Mutating a nanobody against UPF0102 protein PCC7418_1074

The target is UPF0102 protein PCC7418_1074 from Cyanobacteriota.

Target sequence: MVSLGELGEQVTAQWLQGQGWEILASRWRCRWGELDLVAYDRASTLSFVEVKTRQSRNWDADGLLAITSQKQRKLYRSAQMFLSAYPQFSELICRFDLALVKARLLSSERDCKTSLPPVTLNSPIFYHGYELTLTTYLEGID

Starting nanobody, numbered sequentially like the target: QVQLVESGGGLVQPGRSLRLSCAASGYSIIWHAAAWYRQAPGKQRELVASILSERFPNYADSVKGRFTISRDNGKNTVYLQMNSLKPEDTAVYYCNVDNGQYWGQGTQVTVSS

This is the structural model for those sequences.
């Protein structure tokens, strides 16, 4: 079944598409790690998007904004592997973005869609038994 | 439960074509990279072709110009059109999604007179 982290990635991907980005890959794995989302603005920029999804009761926004030096190095190595595999993107501006998704497990049965509805920043959607809200999107966190 | 099911393999003469299909169930392949790998007896599994979520295919040098990877995200399916088949293409072909996370069972392709 789809994990909570994967649901957060799907919510973020849907929002990015609504912002005009093309999603090139989700959960792209290599020996150095995993890229949660790879997005392309169809012009000059490739964004590697880290998605952090947490349930409301475990929400610590300041803690969620922190990315360790070790995590940054793994992200850089993974991005380099992606560009090596798809060198047509090697001349683009590359940046790292951060998305925060808040999740709340629904206690009562609601009409949750199996298809992902449009996503607006700070507006909840109901999907796969969760209330999911993209609360934060930070560009260029490197 | 996630399943990937390959089909379309078989025995064909050199120079002929086959079209492989990989149908995914229990998991949407939208936004995930997909790939075809192959493994001949006694050899390591090698990448044949890959494709990002909607487009941007890449190919191994040995199959460029002969094979075409494609996908239909609405049908949750990945394809490999194999033209001008050679005996060297004989292998079990495996479908892969999430860059290595989900694998199919494989489908045998044999190119022989």
């Amino acid at each position: 079944m789809v994990s909570l982290g994967e649901l957060g990635e799907q919510v973020t991907a849907q929002w990015l598409q609504g912002q005009g980005w093309e999603i090139l890959a989700s959960r792209w794995r290599c020996r150095w790690g995993e890229l949660d989302l790879v997005a392309y603005d169809r012009a000059s920029t490739l964004s590697f998007v880290e998605v952090k999804t947490r349930q409301s009761r475990n929400w610590d926004a300041d803690g969620l904004l922190a990315i360790t030096s070790q995590k940054q190095r793994k992200l850089y190595r993974s991005a380099q592997m992606f560009l090596s595999a798809y060198p047509q993107f090697s001349e683009l501006i590359c940046r790292f973005d951060l998305a925060l998704v808040k999740a709340r497990l629904l206690s009562s049965e609601r009409d949750c869609k199996t298809s992902l509805p449009p996503v607006t920043l700070n507006s909840p959607i109901f999907y796969h038994g969760y209330e999911l809200t993209l609360t934060t999107y930070l560009e260029g966190i490197d | 439960q996630v399943q990937l099911v390959e089909s379309g393999g078989g025995l064909v003469q050199p120079g002929r074509s086959l079209r492989l299909s990989c149908a995914a169930s229990g998991y949407s392949i939208i936004w995930h990279a997909a790939a075809w790998y192959r493994q001949a007896p006694g050899k390591q599994r090698e990448l044949v072709a890959s494709i990002l979520s909607e487009r941007f295919p890449n190919y191994a040098d040995s199959v460029k110009g002969r094979f075409t990877i494609s996908r239909d995200n609405g049908k949750n399916t990945v394809y490999l059109q194999m033209n001008s088949l050679k005996p060297e293409d004989t292998a079990v072909y495996y479908c892969n999604v999430d860059n290595g996370q989900y694998w199919g069972q494989g489908t045998q392709v044999t190119v022989s007179s």

All structures and binding effects described here are computed, not measured.

The first candidate, P57A, scores above the starting design. Pro57 in the binder's CDR2 has no persistent target contact, and alanine only grazes target Gln88. Contacts explain little here, though removing the proline ring may let the loop settle more comfortably. This candidate becomes the reference, the best design so far, on which new mutations are made.

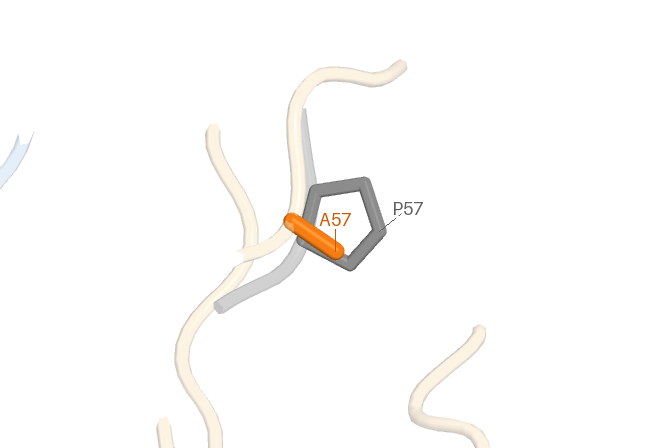
P57A, with the old side chain in gray and the new one in orange; target residues, blue in close-ups, are too distant to be drawn. The close-ups each come from a single predicted structure, whose polar contacts are dashed; the text counts only contacts that most of the models share.

H32K+E54N+D98N is predicted to destabilize the complex. In CDR1, Lys32 gains a salt bridge to target Glu6 but gives up histidine's packing against target Arg27. Asn54 in CDR2 removes a negative charge near target Glu22, while Asn98 in CDR3 lacks the aspartate's backbone hydrogen bond with target Arg29. Binder Ser50 and Ser53 also lose hydrogen bonds to target Tyr86 and Leu24. These losses may outweigh the improved charge pairing, and the reference stays.

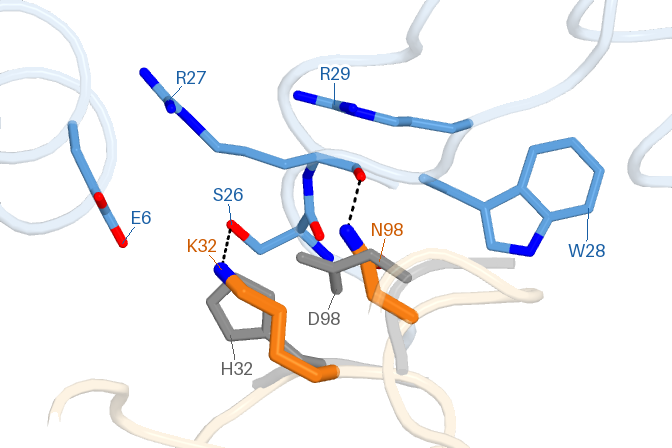
H32K and D98N beside target Glu6, Ser26, Arg27, Trp28 and Arg29.

With L52T, the nanobody is far less likely to bind, by the model, and has no reliable placement on the target. Leu52 in CDR2 sits against a hydrophobic patch of target Leu24, Phe82, Tyr86 and Phe89. Threonine is probably too short and polar to cover it.

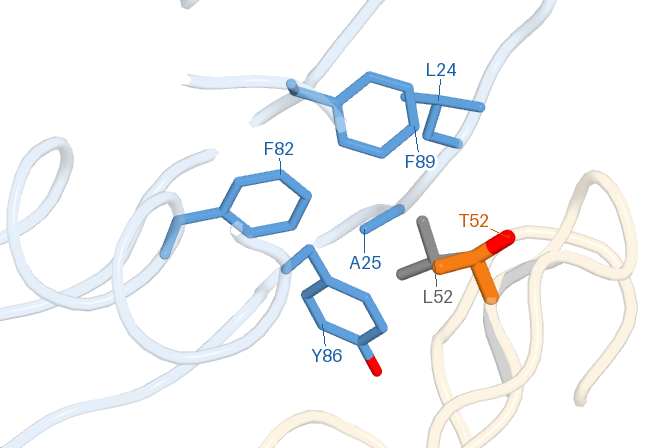
L52T laid onto the reference pose, with target Leu24, Phe82, Tyr86 and Phe89.

R55G+F56V+D98N scores far below the reference, and its binding geometry is uncertain. Glycine removes binder Arg55's salt bridge to target Glu22, along with its unfavorable proximity to target Arg42. Valine replaces a ring that rests on target Leu24, Tyr40 and Phe89, and position 98 loses its charge. The effects cannot be separated.

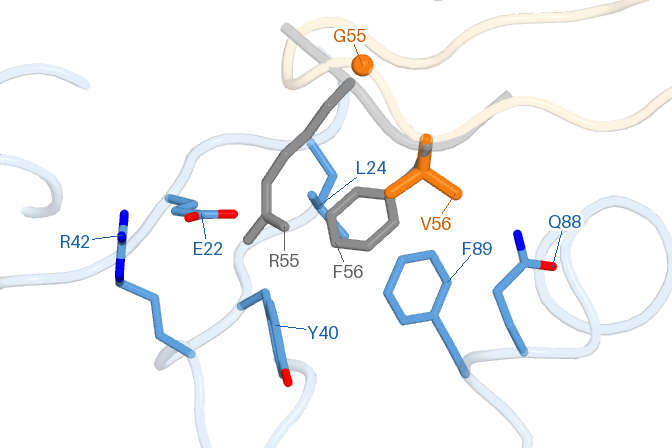
R55G and F56V near target Glu22, Leu24, Tyr40, Arg42 and Phe89.

The candidate H32Y+F56Y+N99I is predicted to destabilize the complex greatly. Binder Tyr32 and Tyr56 add hydrogen bonds to target Glu6 and Glu22, respectively, but Tyr32 lacks histidine's bond to the target Ser26 backbone. In CDR3, Ile99 still touches target Trp28 but cannot reproduce asparagine's bond to the Arg29 backbone. Binder Ser53 also loses its hold on target Leu24. Bonds to the target's main chain may matter more than these new side-chain bonds.

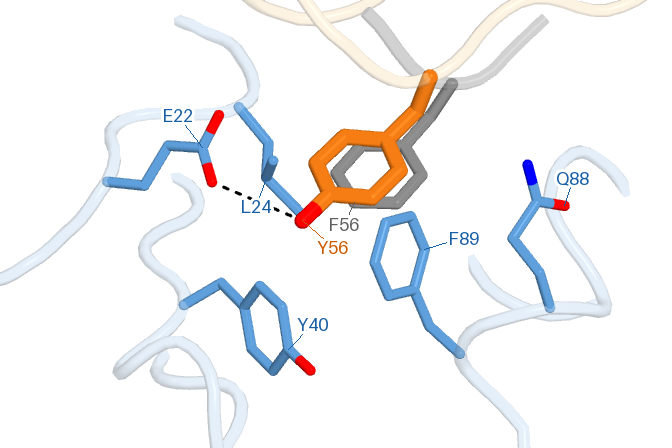
F56Y among target Glu22, Leu24, Tyr40, Gln88 and Phe89.

W31F+F56S+D98N falls far below the reference in score, with no dependable pose. Trp31 in CDR1 lies against Gln10, Ala13, Gln14 and Gln17 of a target helix, plus target Ile23 and Leu116. Phenylalanine offers a smaller ring with no polar group, and Ser56 gives up another aromatic surface. Lost packing may contribute, but D98N complicates the reading.

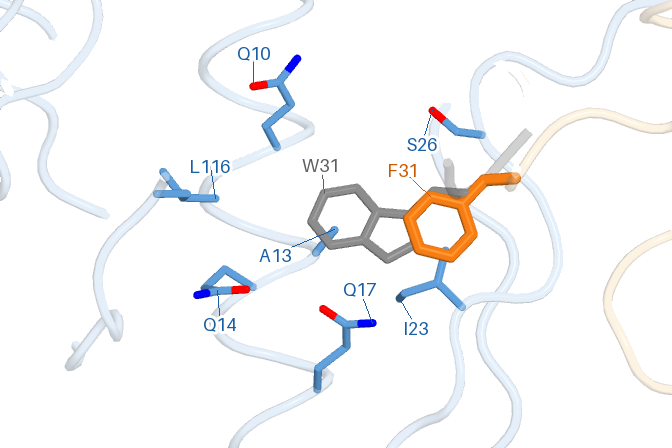
W31F with target Gln10, Ala13, Gln14, Gln17, Ile23 and Leu116.

S53F makes binding much less likely, by the model, which finds no convincing complex. Ser53 in CDR2 nestles against target Leu24, and their backbones share a hydrogen bond. A bulky ring plausibly prevents so close an approach to the target strand.

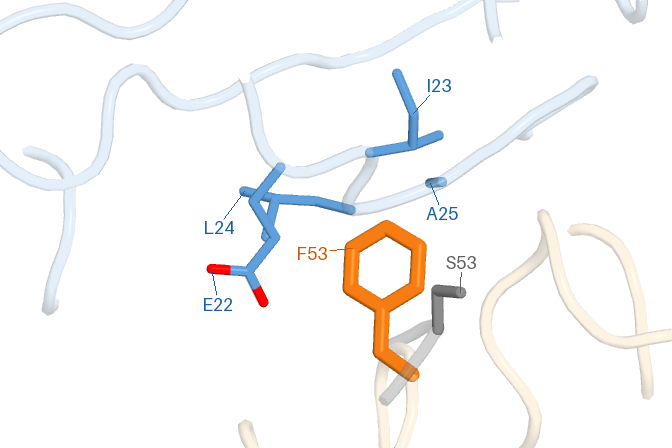
S53F laid onto the reference pose, beside target Glu22, Ile23, Leu24 and Ala25.

W31Y+D98N+Q101E scores below the reference. Binder Tyr31 covers less of the helix than tryptophan but hydrogen bonds to target Gln17, and Glu101 in CDR3 forms a salt bridge with target Arg29. Meanwhile, backbone bonds disappear between binder residue 98 and target Arg29, and between binder Ser53 and target Leu24. The new polar contacts apparently do not compensate.

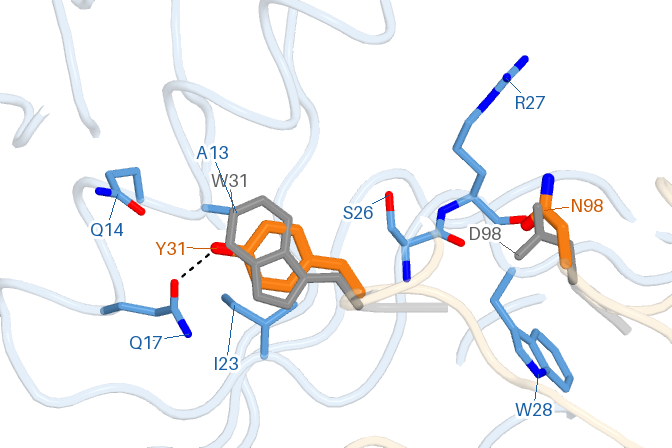
W31Y and D98N with target Ala13, Gln17, Ile23, Ser26 and Arg27.

For A33S+S50W+L52F, the model predicts strong destabilization and gives no trustworthy pose. Ala33 in CDR1 only brushes target Trp28, but Ser50 in CDR2 hydrogen bonds to target Tyr86, next to the patch occupied by binder Leu52. Tryptophan removes the serine hydroxyl, and the two new rings together may overcrowd this area.

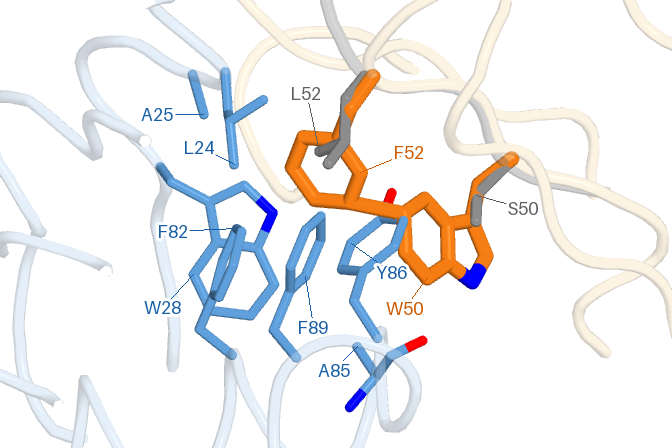
S50W and L52F laid onto the reference pose, with target Leu24, Trp28, Phe82, Tyr86 and Phe89.

W31Y+E54N+F56T is predicted to stabilize the complex. Binder Tyr31 again bonds to target Gln17, while keeping its packing on Ala13 and Ile23 and its backbone bond with Ser26. Where binder Glu54 faced the like charge of target Glu22, Asn54 hydrogen bonds to it and packs against Leu24. Binder Thr56 retains only target Phe89 from the old ring's contacts.

Nearby, binder Ser53 adds a bond to the target Ile23 backbone, and binder Arg55 moves away from both target Glu22 and Arg42. Better polar matching along this strand may explain the gain, but no single mutation can be credited, and W31Y and E54N each appeared earlier in lower-scoring combinations. All three carry forward with P57A as the new reference.

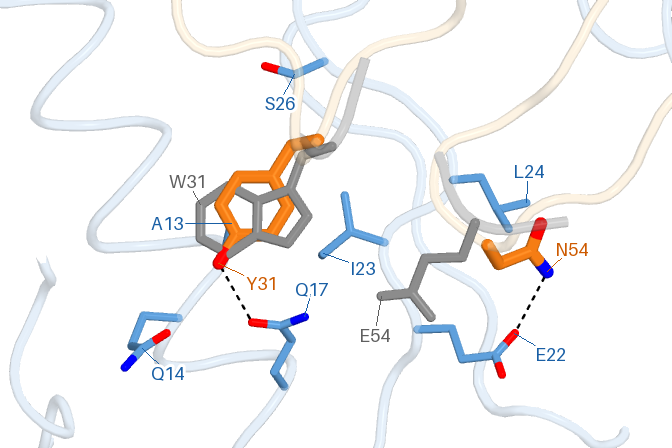
W31Y and E54N against target Ala13, Gln17, Glu22, Ile23, Leu24 and Ser26.

By the model, L52I+N58D+Q101L is far less likely to bind, and its position on the target is unresolved. Ile52 stays hydrophobic but branches closer to the backbone, which may fit the patch poorly. Asp58 in CDR2 cannot donate a hydrogen bond to the target Ala85 backbone as asparagine does, and Leu101 cannot replace glutamine's bond to target Arg29. Any of these could contribute.

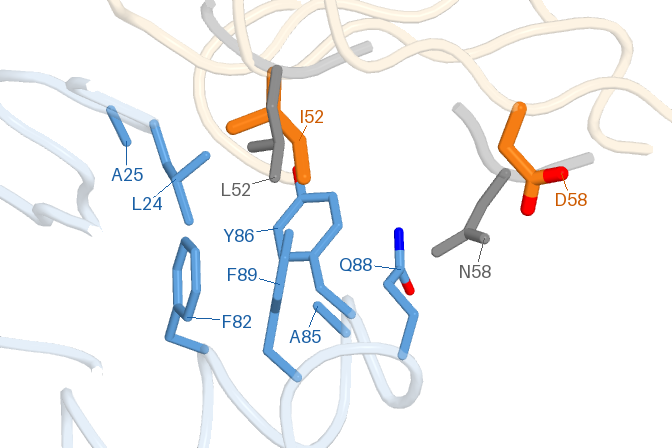
L52I and N58D near target Leu24, Phe82, Ala85, Tyr86, Gln88 and Phe89.

I51V scores about level with the reference. Both side chains at this CDR2 position make only marginal contact with target Tyr86, so trimming a methyl group changes little at the interface. The reference keeps Ile51.

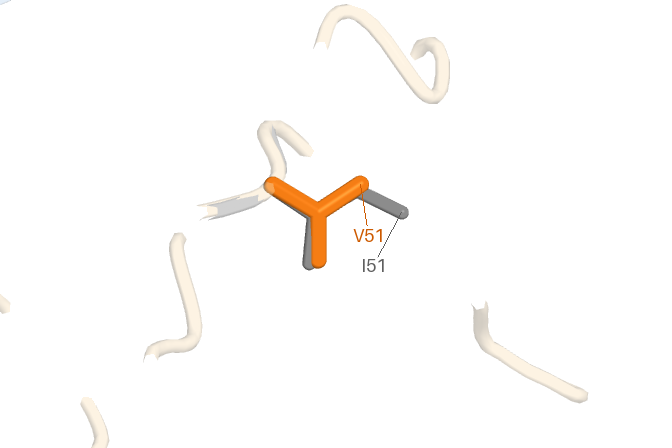
I51V, with no target residue near enough to be drawn.

A large destabilization is predicted for N99F. Binder Asn99 packs against target Trp28 and hydrogen bonds to the Arg29 backbone. Phenylalanine does neither and lies against Arg29 and Cys30 instead, while binder Asp98 loses its packing on target Arg27. As the earlier combination containing N99I also suggests, hydrophobic contact seems a poor substitute for this amide.

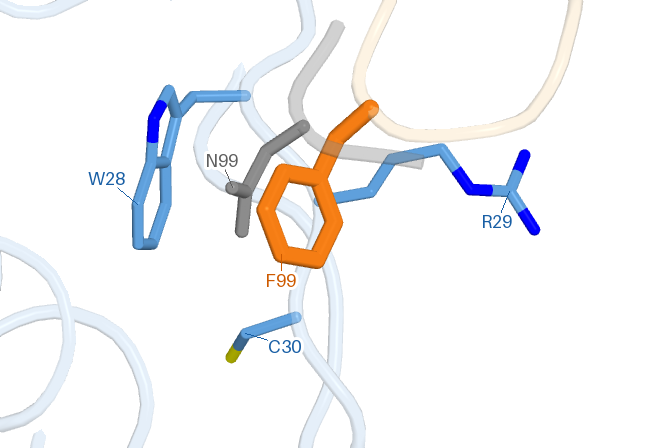
N99F beside target Trp28, Arg29 and Cys30.

H32K, now alone, scores below the reference. Lysine again forms a salt bridge with target Glu6 and bonds to Ser26, but it brings positive charge close to target Arg27 and loses histidine's packing on Ser26 and Arg27. A compact, largely neutral ring appears better suited to this site between opposite charges.

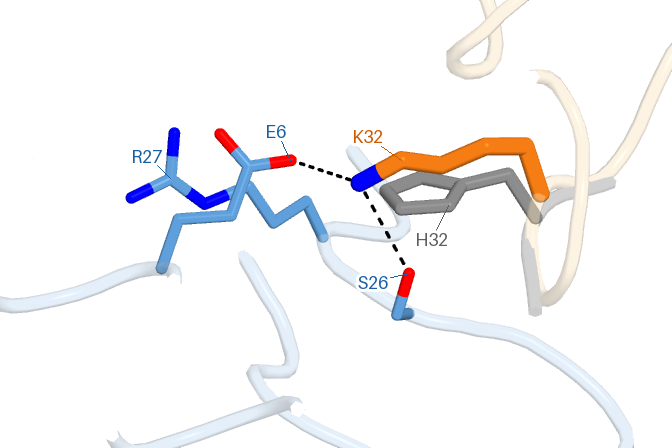
H32K with target Glu6, Ser26 and Arg27.

Y27V+N54V+T56N leaves the nanobody much less likely to bind, by the model, with no well-defined pose. Val27 in CDR1 removes a ring that rests on target Glu6. Binder Val54 cannot hydrogen bond to target Glu22, and Asn56 puts a more polar group beside target Phe89. Their individual costs are unknown.

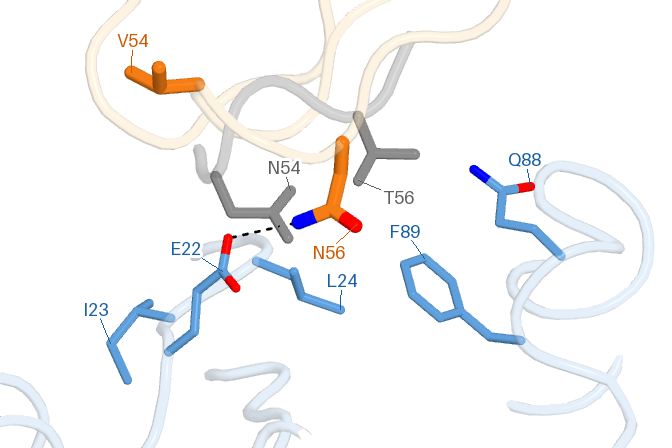
N54V and T56N near target Glu22, Ile23, Leu24, Gln88 and Phe89.

On its own, D98N is predicted to destabilize the complex. Binder Asp98 packs on target Arg27 and shares a backbone bond with Arg29, whereas asparagine only skims them. Binder Gln101 also loses its bond to target Arg29. The negative charge probably helps hold CDR3 near these arginines, so this mutation may have burdened the earlier combinations containing it.

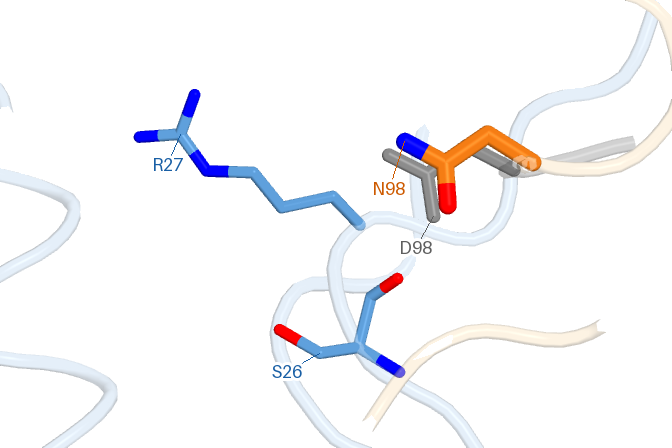
D98N beside target Ser26 and Arg27.

A33P scores far below the reference. Binder Ala33 lightly touches target Ala25, Trp28 and Tyr86, while proline presses on Ala25. Binder Asp98 trades its packing on target Arg27 for a salt bridge with Arg29. These shifts hardly explain so large a drop, though proline may strain the binder's backbone beside His32.

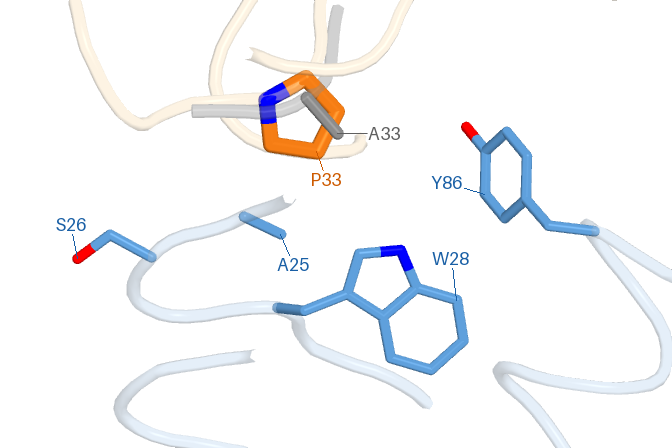
A33P with target Ala25, Ser26, Trp28 and Tyr86.

The best design overall is W31Y+E54N+F56T+P57A. It scores far above the starting nanobody, and its interface is predicted with confidence.

Final sequence: QVQLVESGGGLVQPGRSLRLSCAASGYSIIYHAAAWYRQAPGKQRELVASILSNRTANYADSVKGRFTISRDNGKNTVYLQMNSLKPEDTAVYYCNVDNGQYWGQGTQVTVSS

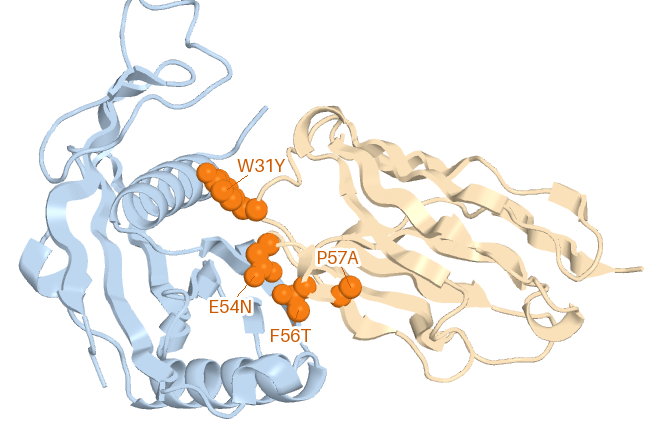
The final complex, with the target in pale blue, the binder in pale orange and the side chains that differ from the start as orange spheres.

The predictions favor a binder that follows the target strand from Glu22 to Arg29 and bonds to its backbone. Binder Tyr31 and His32 engage target Ser26, a small Ser53 fits against Ile23 and Leu24, and Asp98 and Asn99 hold Arg29. Position 32 appears to suit a compact polar ring, 98 a negative charge and 99 a hydrogen-bonding amide. Binder Leu52 covers the hydrophobic patch of target Leu24, Phe82, Tyr86 and Phe89, supported by polar contacts from Ser50 to target Tyr86 and from Asn58 to target Ala85 and Gln88. Alanine is preferred over proline at binder position 57. Tyr31 against the target helix, neutral Asn54 facing target Glu22 and Thr56 on target Phe89 are favored as a set.

The predictions disfavor a short polar residue at binder position 52, a bulky ring at 53 or 99, lysine at 32, proline at 33 and neutralizing Asp98. They also caution against accepting a new salt bridge at the expense of existing packing and backbone hydrogen bonds.